Student: The target is a bacterial cupin domain-containing protein: MTDPDLAPLDADAVAARLGLVAHPEGGRYRECFRSALRVRGDDGRERSASTAIYYLLAPGQRSAWHRVRADEVWHHYAGGSLRLYRLGMGPAKLGWDCPQAVVPADVWQAAEPETSAVLVGCTVAPGFEFEDFELADPATLSAAFPAEAALIARLS

The starting binder is: MRRKVSKKEREEAEKLFNEILKEAEENAGKFTLRELWKLLLRFLKTYRKYGGYKLGMKVLRQLRKEAKKDAGPEMVAVVDQIMENMRREHARQ

Tutor: All structures and binding changes here are computed predictions, not measurements.

Student: What happens in the first round, with p.Trp37Ile and p.Asn85His in the binder?

Tutor: Predicted binding is much weaker, so the starting design remains the current lead. Trp37 lies against target Pro24, Glu25, Phe130 and Phe133 and hydrogen-bonds to Glu25, while binder Asn85 hydrogen-bonds to target Glu129. The variant cannot be placed reliably, and either substitution could be responsible.

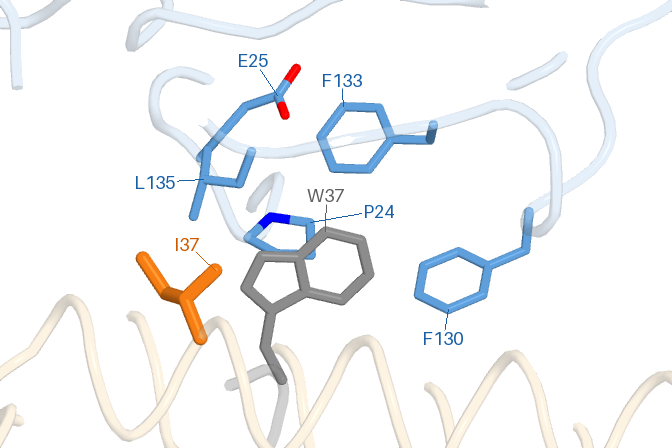
Binder p.Trp37Ile near target Pro24 and Phe130, with the old side chain gray, the new orange and target residues blue. The close-ups each come from a single predicted structure, whose polar contacts are dashed; only those that persist from model to model count as bonds in the text.

Student: And p.Gln81Arg?

Tutor: It brings a predicted gain and becomes the current lead. Gln81 hydrogen-bonds to target Arg34 and touches Phe130; arginine instead rests against target Arg34 and Glu129. The binder shifts, and its own Arg34 loses both a salt bridge to target Glu25 and its closeness to target Arg62. These mixed changes leave the cause unclear.

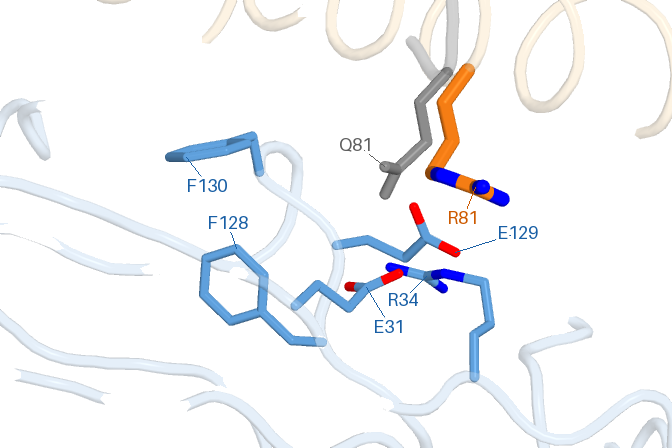
Binder p.Gln81Arg near target Arg34 and Glu129.

Student: What about p.Arg48Leu?

Tutor: It scores below the current lead. Arg48 sits near the similarly charged target Arg69, whereas leucine touches target Glu131. The pose moves and binder Arg81 leaves target Glu129, so removing a repulsion is apparently not enough.

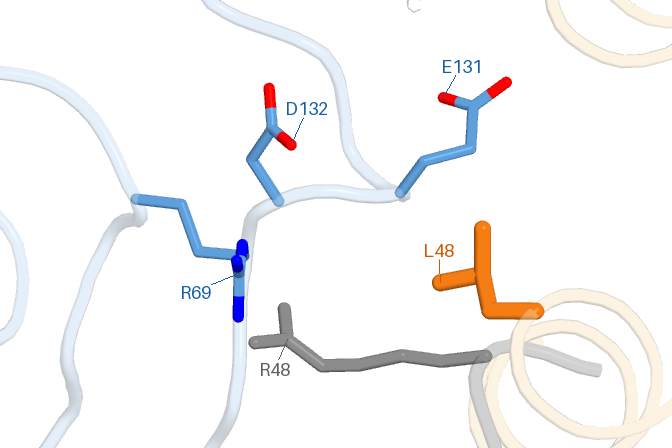
Binder p.Arg48Leu near target Arg69 and Glu131.

Student: How do p.Asn85Lys and p.Arg92Asp fare together?

Tutor: They give a large predicted loss. In the current lead, Asn85 hydrogen-bonds to target Glu129 and Glu131, and Arg92 is near target Arg40. Both new charges look complementary, yet no dependable pose emerges.

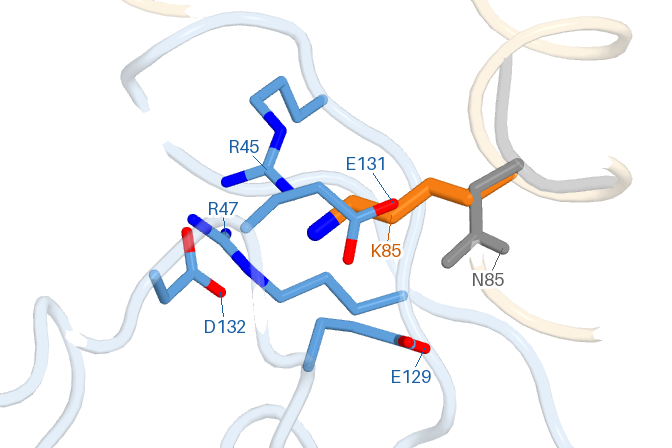
Binder p.Asn85Lys, overlaid on the earlier pose, near target Glu129 and Glu131.

Student: And p.Glu74Asp with p.Arg92Ala?

Tutor: Predicted binding is essentially unchanged, and neither is kept. The shorter Asp74 still touches target Val21. Ala92 removes a positive charge near target Arg40 but makes no lasting contact.

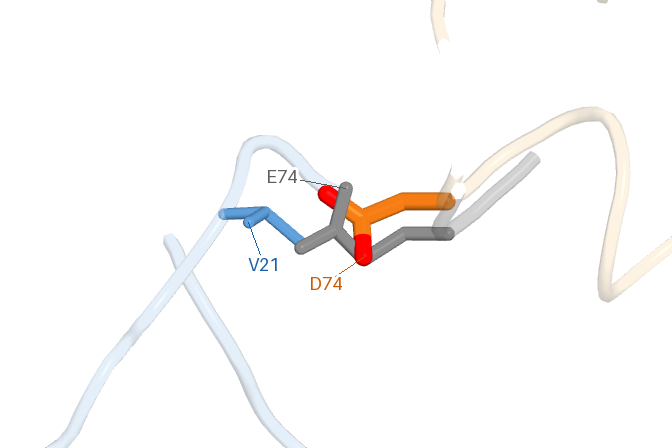
Binder p.Glu74Asp near target Val21.

Student: What do p.Trp37Leu and p.Arg48Glu do?

Tutor: They are predicted to improve binding, and both carry forward. Leu37 keeps tryptophan's nonpolar contacts with target Pro24 and Phe130, while Glu48 replaces repulsion from target Arg69 with a salt bridge. That charge reversal plausibly helps, though this round cannot separate the substitutions.

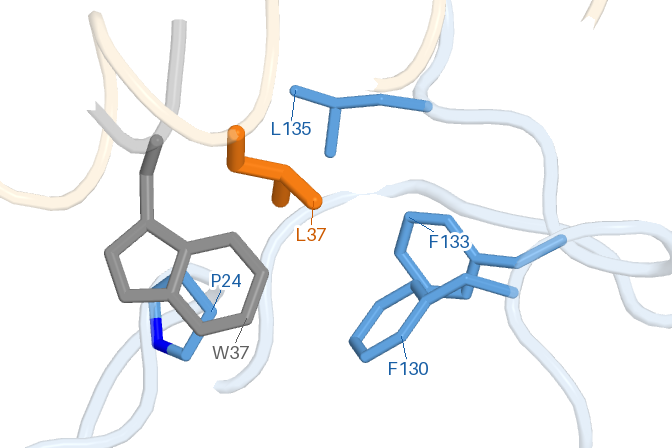
Binder p.Trp37Leu near target Pro24 and Phe130.

Student: How about p.Leu44Phe with p.Arg88Gln?

Tutor: The pair scores far below the current lead. Phe44 touches target Phe130 and Glu131 as leucine does. Gln88 removes a like charge near target Arg38 but finds no steady partner. Binder Asn85 also loses its hydrogen bond to target Glu131, which may contribute.

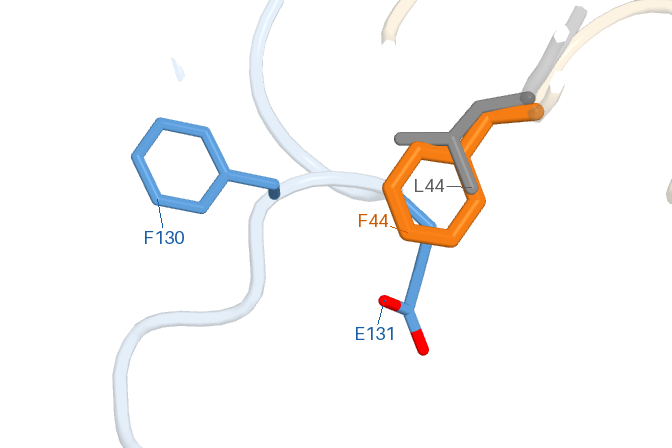
Binder p.Leu44Phe near target Phe130 and Glu131.

Student: And p.Val78Phe with p.Asn85Lys?

Tutor: Predicted binding is far weaker. Phe78 adds target Phe128 to valine's contact with Phe130. Lys85 trades hydrogen bonds to target Glu129 and Glu131 for a salt bridge to Glu131, and binder Glu48 loses its bridge to target Arg69. The lost polar contacts may outweigh the added packing.

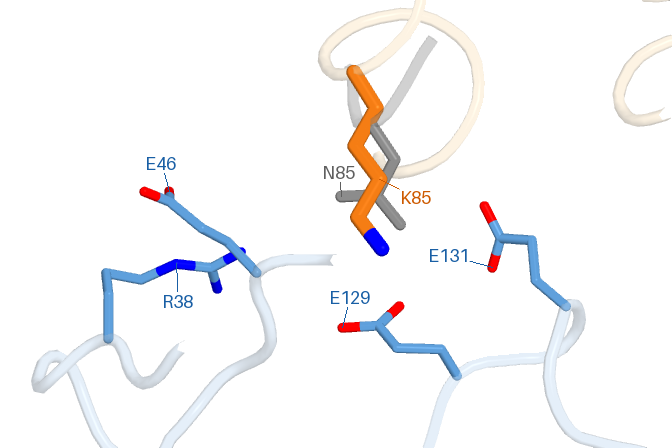
Binder p.Asn85Lys near target Glu129 and Glu131.

Student: What follows from p.Leu37Trp and p.Arg81Gln?

Tutor: A large predicted loss. Leu37 meets target Pro24 and Phe130, and Arg81 in the current lead forms a salt bridge with target Glu31. The variant has no trustworthy pose. Since both replacements occur in the starting binder, their effect may depend on the surrounding sequence.

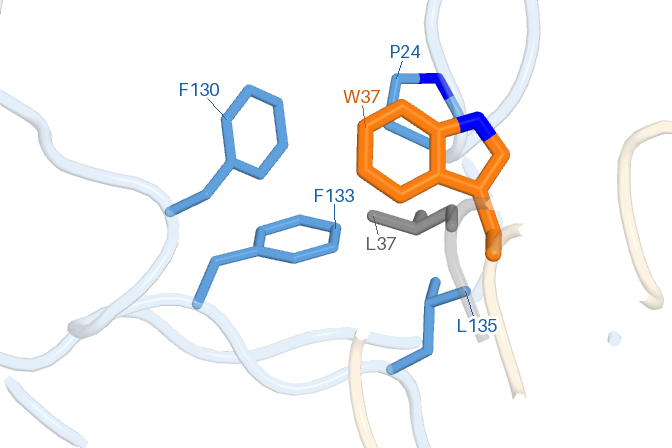
Binder p.Leu37Trp near target Pro24 and Phe130.

Student: And p.Ile82Glu alone?

Tutor: It is predicted to impair binding. Ile82 only grazes target Glu131. Glutamate gains a hydrogen bond to the backbone of target Phe130 but brings negative charge beside Glu129 and Glu131, which probably costs more.

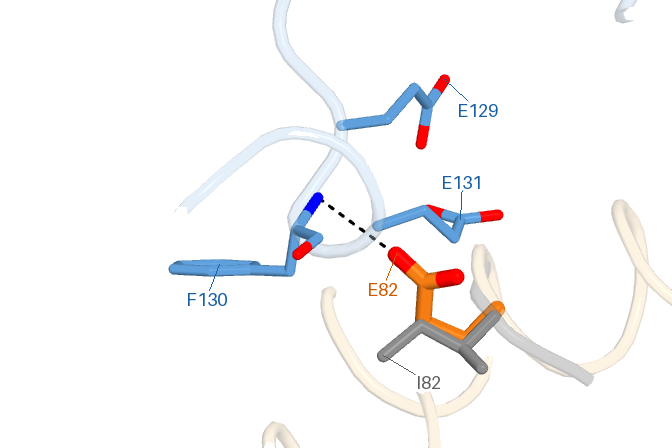
Binder p.Ile82Glu near target Glu129, Phe130 and Glu131.

Student: What about p.Glu74Arg with p.Met75Gln?

Tutor: That variant is predicted to bind much more weakly. Glu74 rests on target Val21, and Met75 on target Pro24. Reversing one charge and making its neighbour polar may disturb this packing, but the new placement is too uncertain to tell.

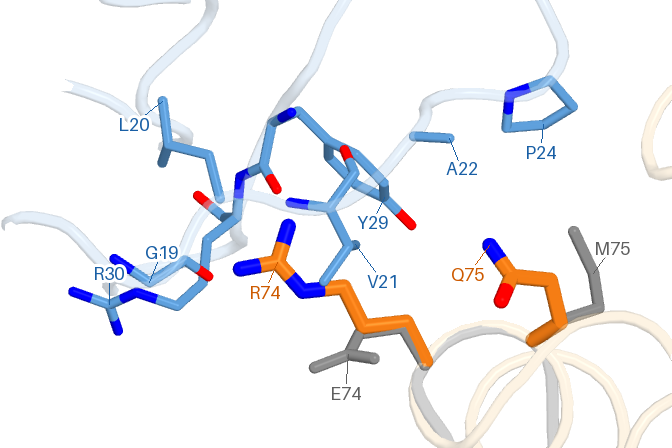
Binder p.Glu74Arg and p.Met75Gln, overlaid on the earlier pose, near target Val21 and Pro24.

Student: How does p.Asn85Tyr do?

Tutor: It scores far below the current lead. Asparagine's small amide hydrogen-bonds to target Glu129 and Glu131, whereas tyrosine yields no reliable pose. A bulky ring may fit poorly against this acidic pair.

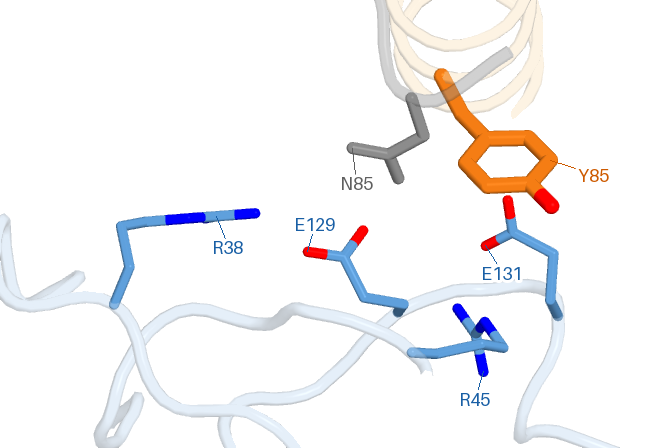
Binder p.Asn85Tyr near target Glu129 and Glu131.

Student: And the binder's p.Arg34Trp with p.Val78His?

Tutor: Predicted binding is stronger, making this the current lead. Trp34 removes a positive charge near target Arg62 and lies against target Ala64 and Leu135. His78 keeps valine's contact with target Phe130, adds Phe128 and hydrogen-bonds to Tyr29. Either substitution, or both, could account for the gain.

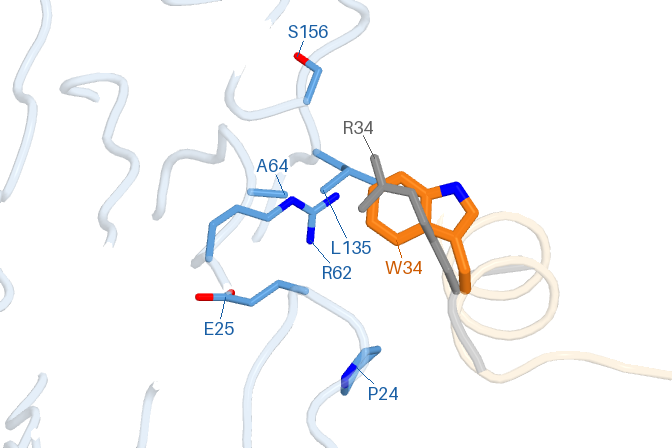
Binder p.Arg34Trp near target Arg62, Ala64 and Leu135.

Student: What do p.His78Ala and p.Arg81Gln do?

Tutor: They are predicted to impair binding greatly. Ala78 still touches target Phe130 but loses Tyr29 and Phe128. Gln81 only brushes target Arg34, where arginine packs against it. Both shorter side chains seem to leave the surface less well covered.

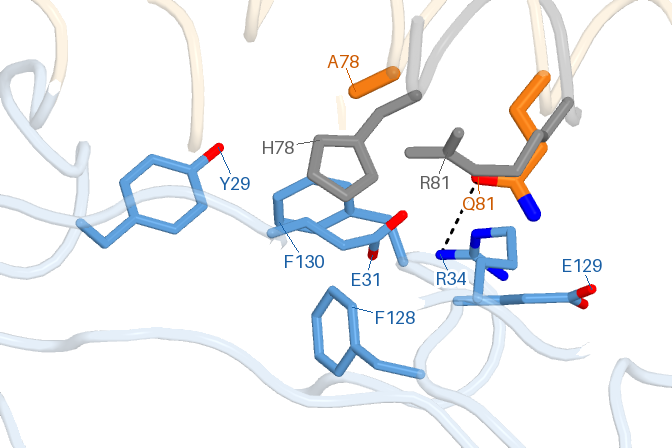
Binder p.His78Ala and p.Arg81Gln near target Tyr29, Arg34 and Phe128.

Student: How about p.Leu33Asp?

Tutor: Predicted binding is weaker. Leu33 covers target Ala22 and Pro24, while aspartate retains only Pro24. A short, charged side chain probably suits this nonpolar patch less well.

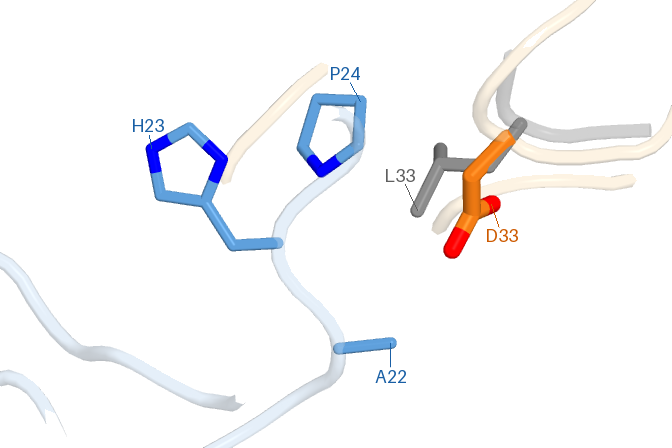
Binder p.Leu33Asp near target Ala22 and Pro24.

Student: And p.Leu37Val with p.His78Trp?

Tutor: The predicted loss is large. Val37 keeps target Pro24 but loses Phe130 and Phe133. Trp78 retains histidine's partners, including the hydrogen bond to target Tyr29, yet binder Leu33 and Met75 lose packing. Valine may be too short, or tryptophan may displace its neighbours.

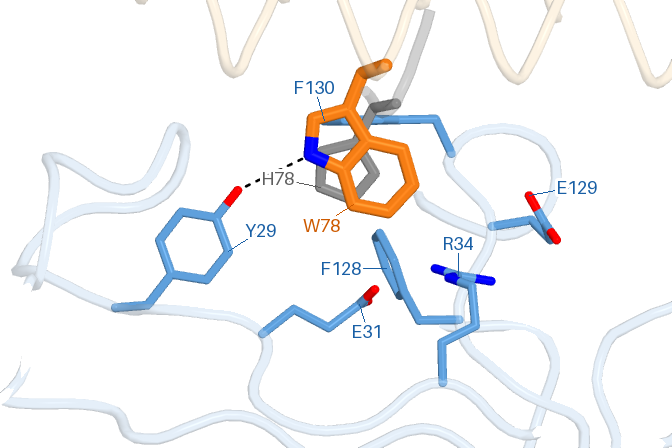
Binder p.His78Trp near target Tyr29, Phe128 and Phe130.

Student: Which design comes out best overall?

Tutor: The one carrying p.Arg34Trp, p.Trp37Leu, p.Arg48Glu, p.Val78His and p.Gln81Arg, which is predicted to bind far more tightly than the start: MRRKVSKKEREEAEKLFNEILKEAEENAGKFTLWELLKLLLRFLKTYEKYGGYKLGMKVLRQLRKEAKKDAGPEMVAHVDRIMENMRREHARQ

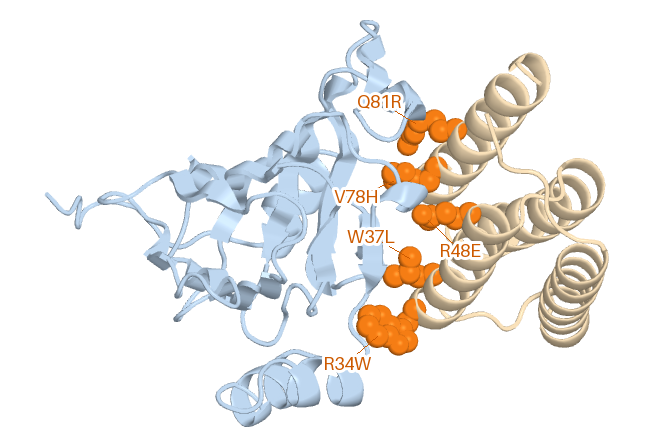
The final complex, with the target pale blue, the binder pale orange and side chains differing from the start as orange spheres.

Student: So what does this target want from a binder?

Tutor: The predictions favor nonpolar packing from the binder's second helix: Leu33, Trp34, Leu37, Leu41 and Leu44 together cover target Pro24, Phe130, Phe133 and Leu135. On the same helix, acidic Glu48 pairs with target Arg69.

On the binder's fourth helix, they favor Met75 against target Pro24 and Phe130, and His78, whose modest ring both packs and hydrogen-bonds to target Tyr29. They also favor the long Arg81 over glutamine, and the small amide of Asn85 beside target Glu129 and Glu131.

Single substitutions argue against aspartate at binder position 33, leucine at 48, glutamate at 82 and tyrosine at 85. Isoleucine or valine at 37, alanine or larger rings at 78, and lysine or histidine at 85 also look unfavorable, though each appears only alongside another substitution.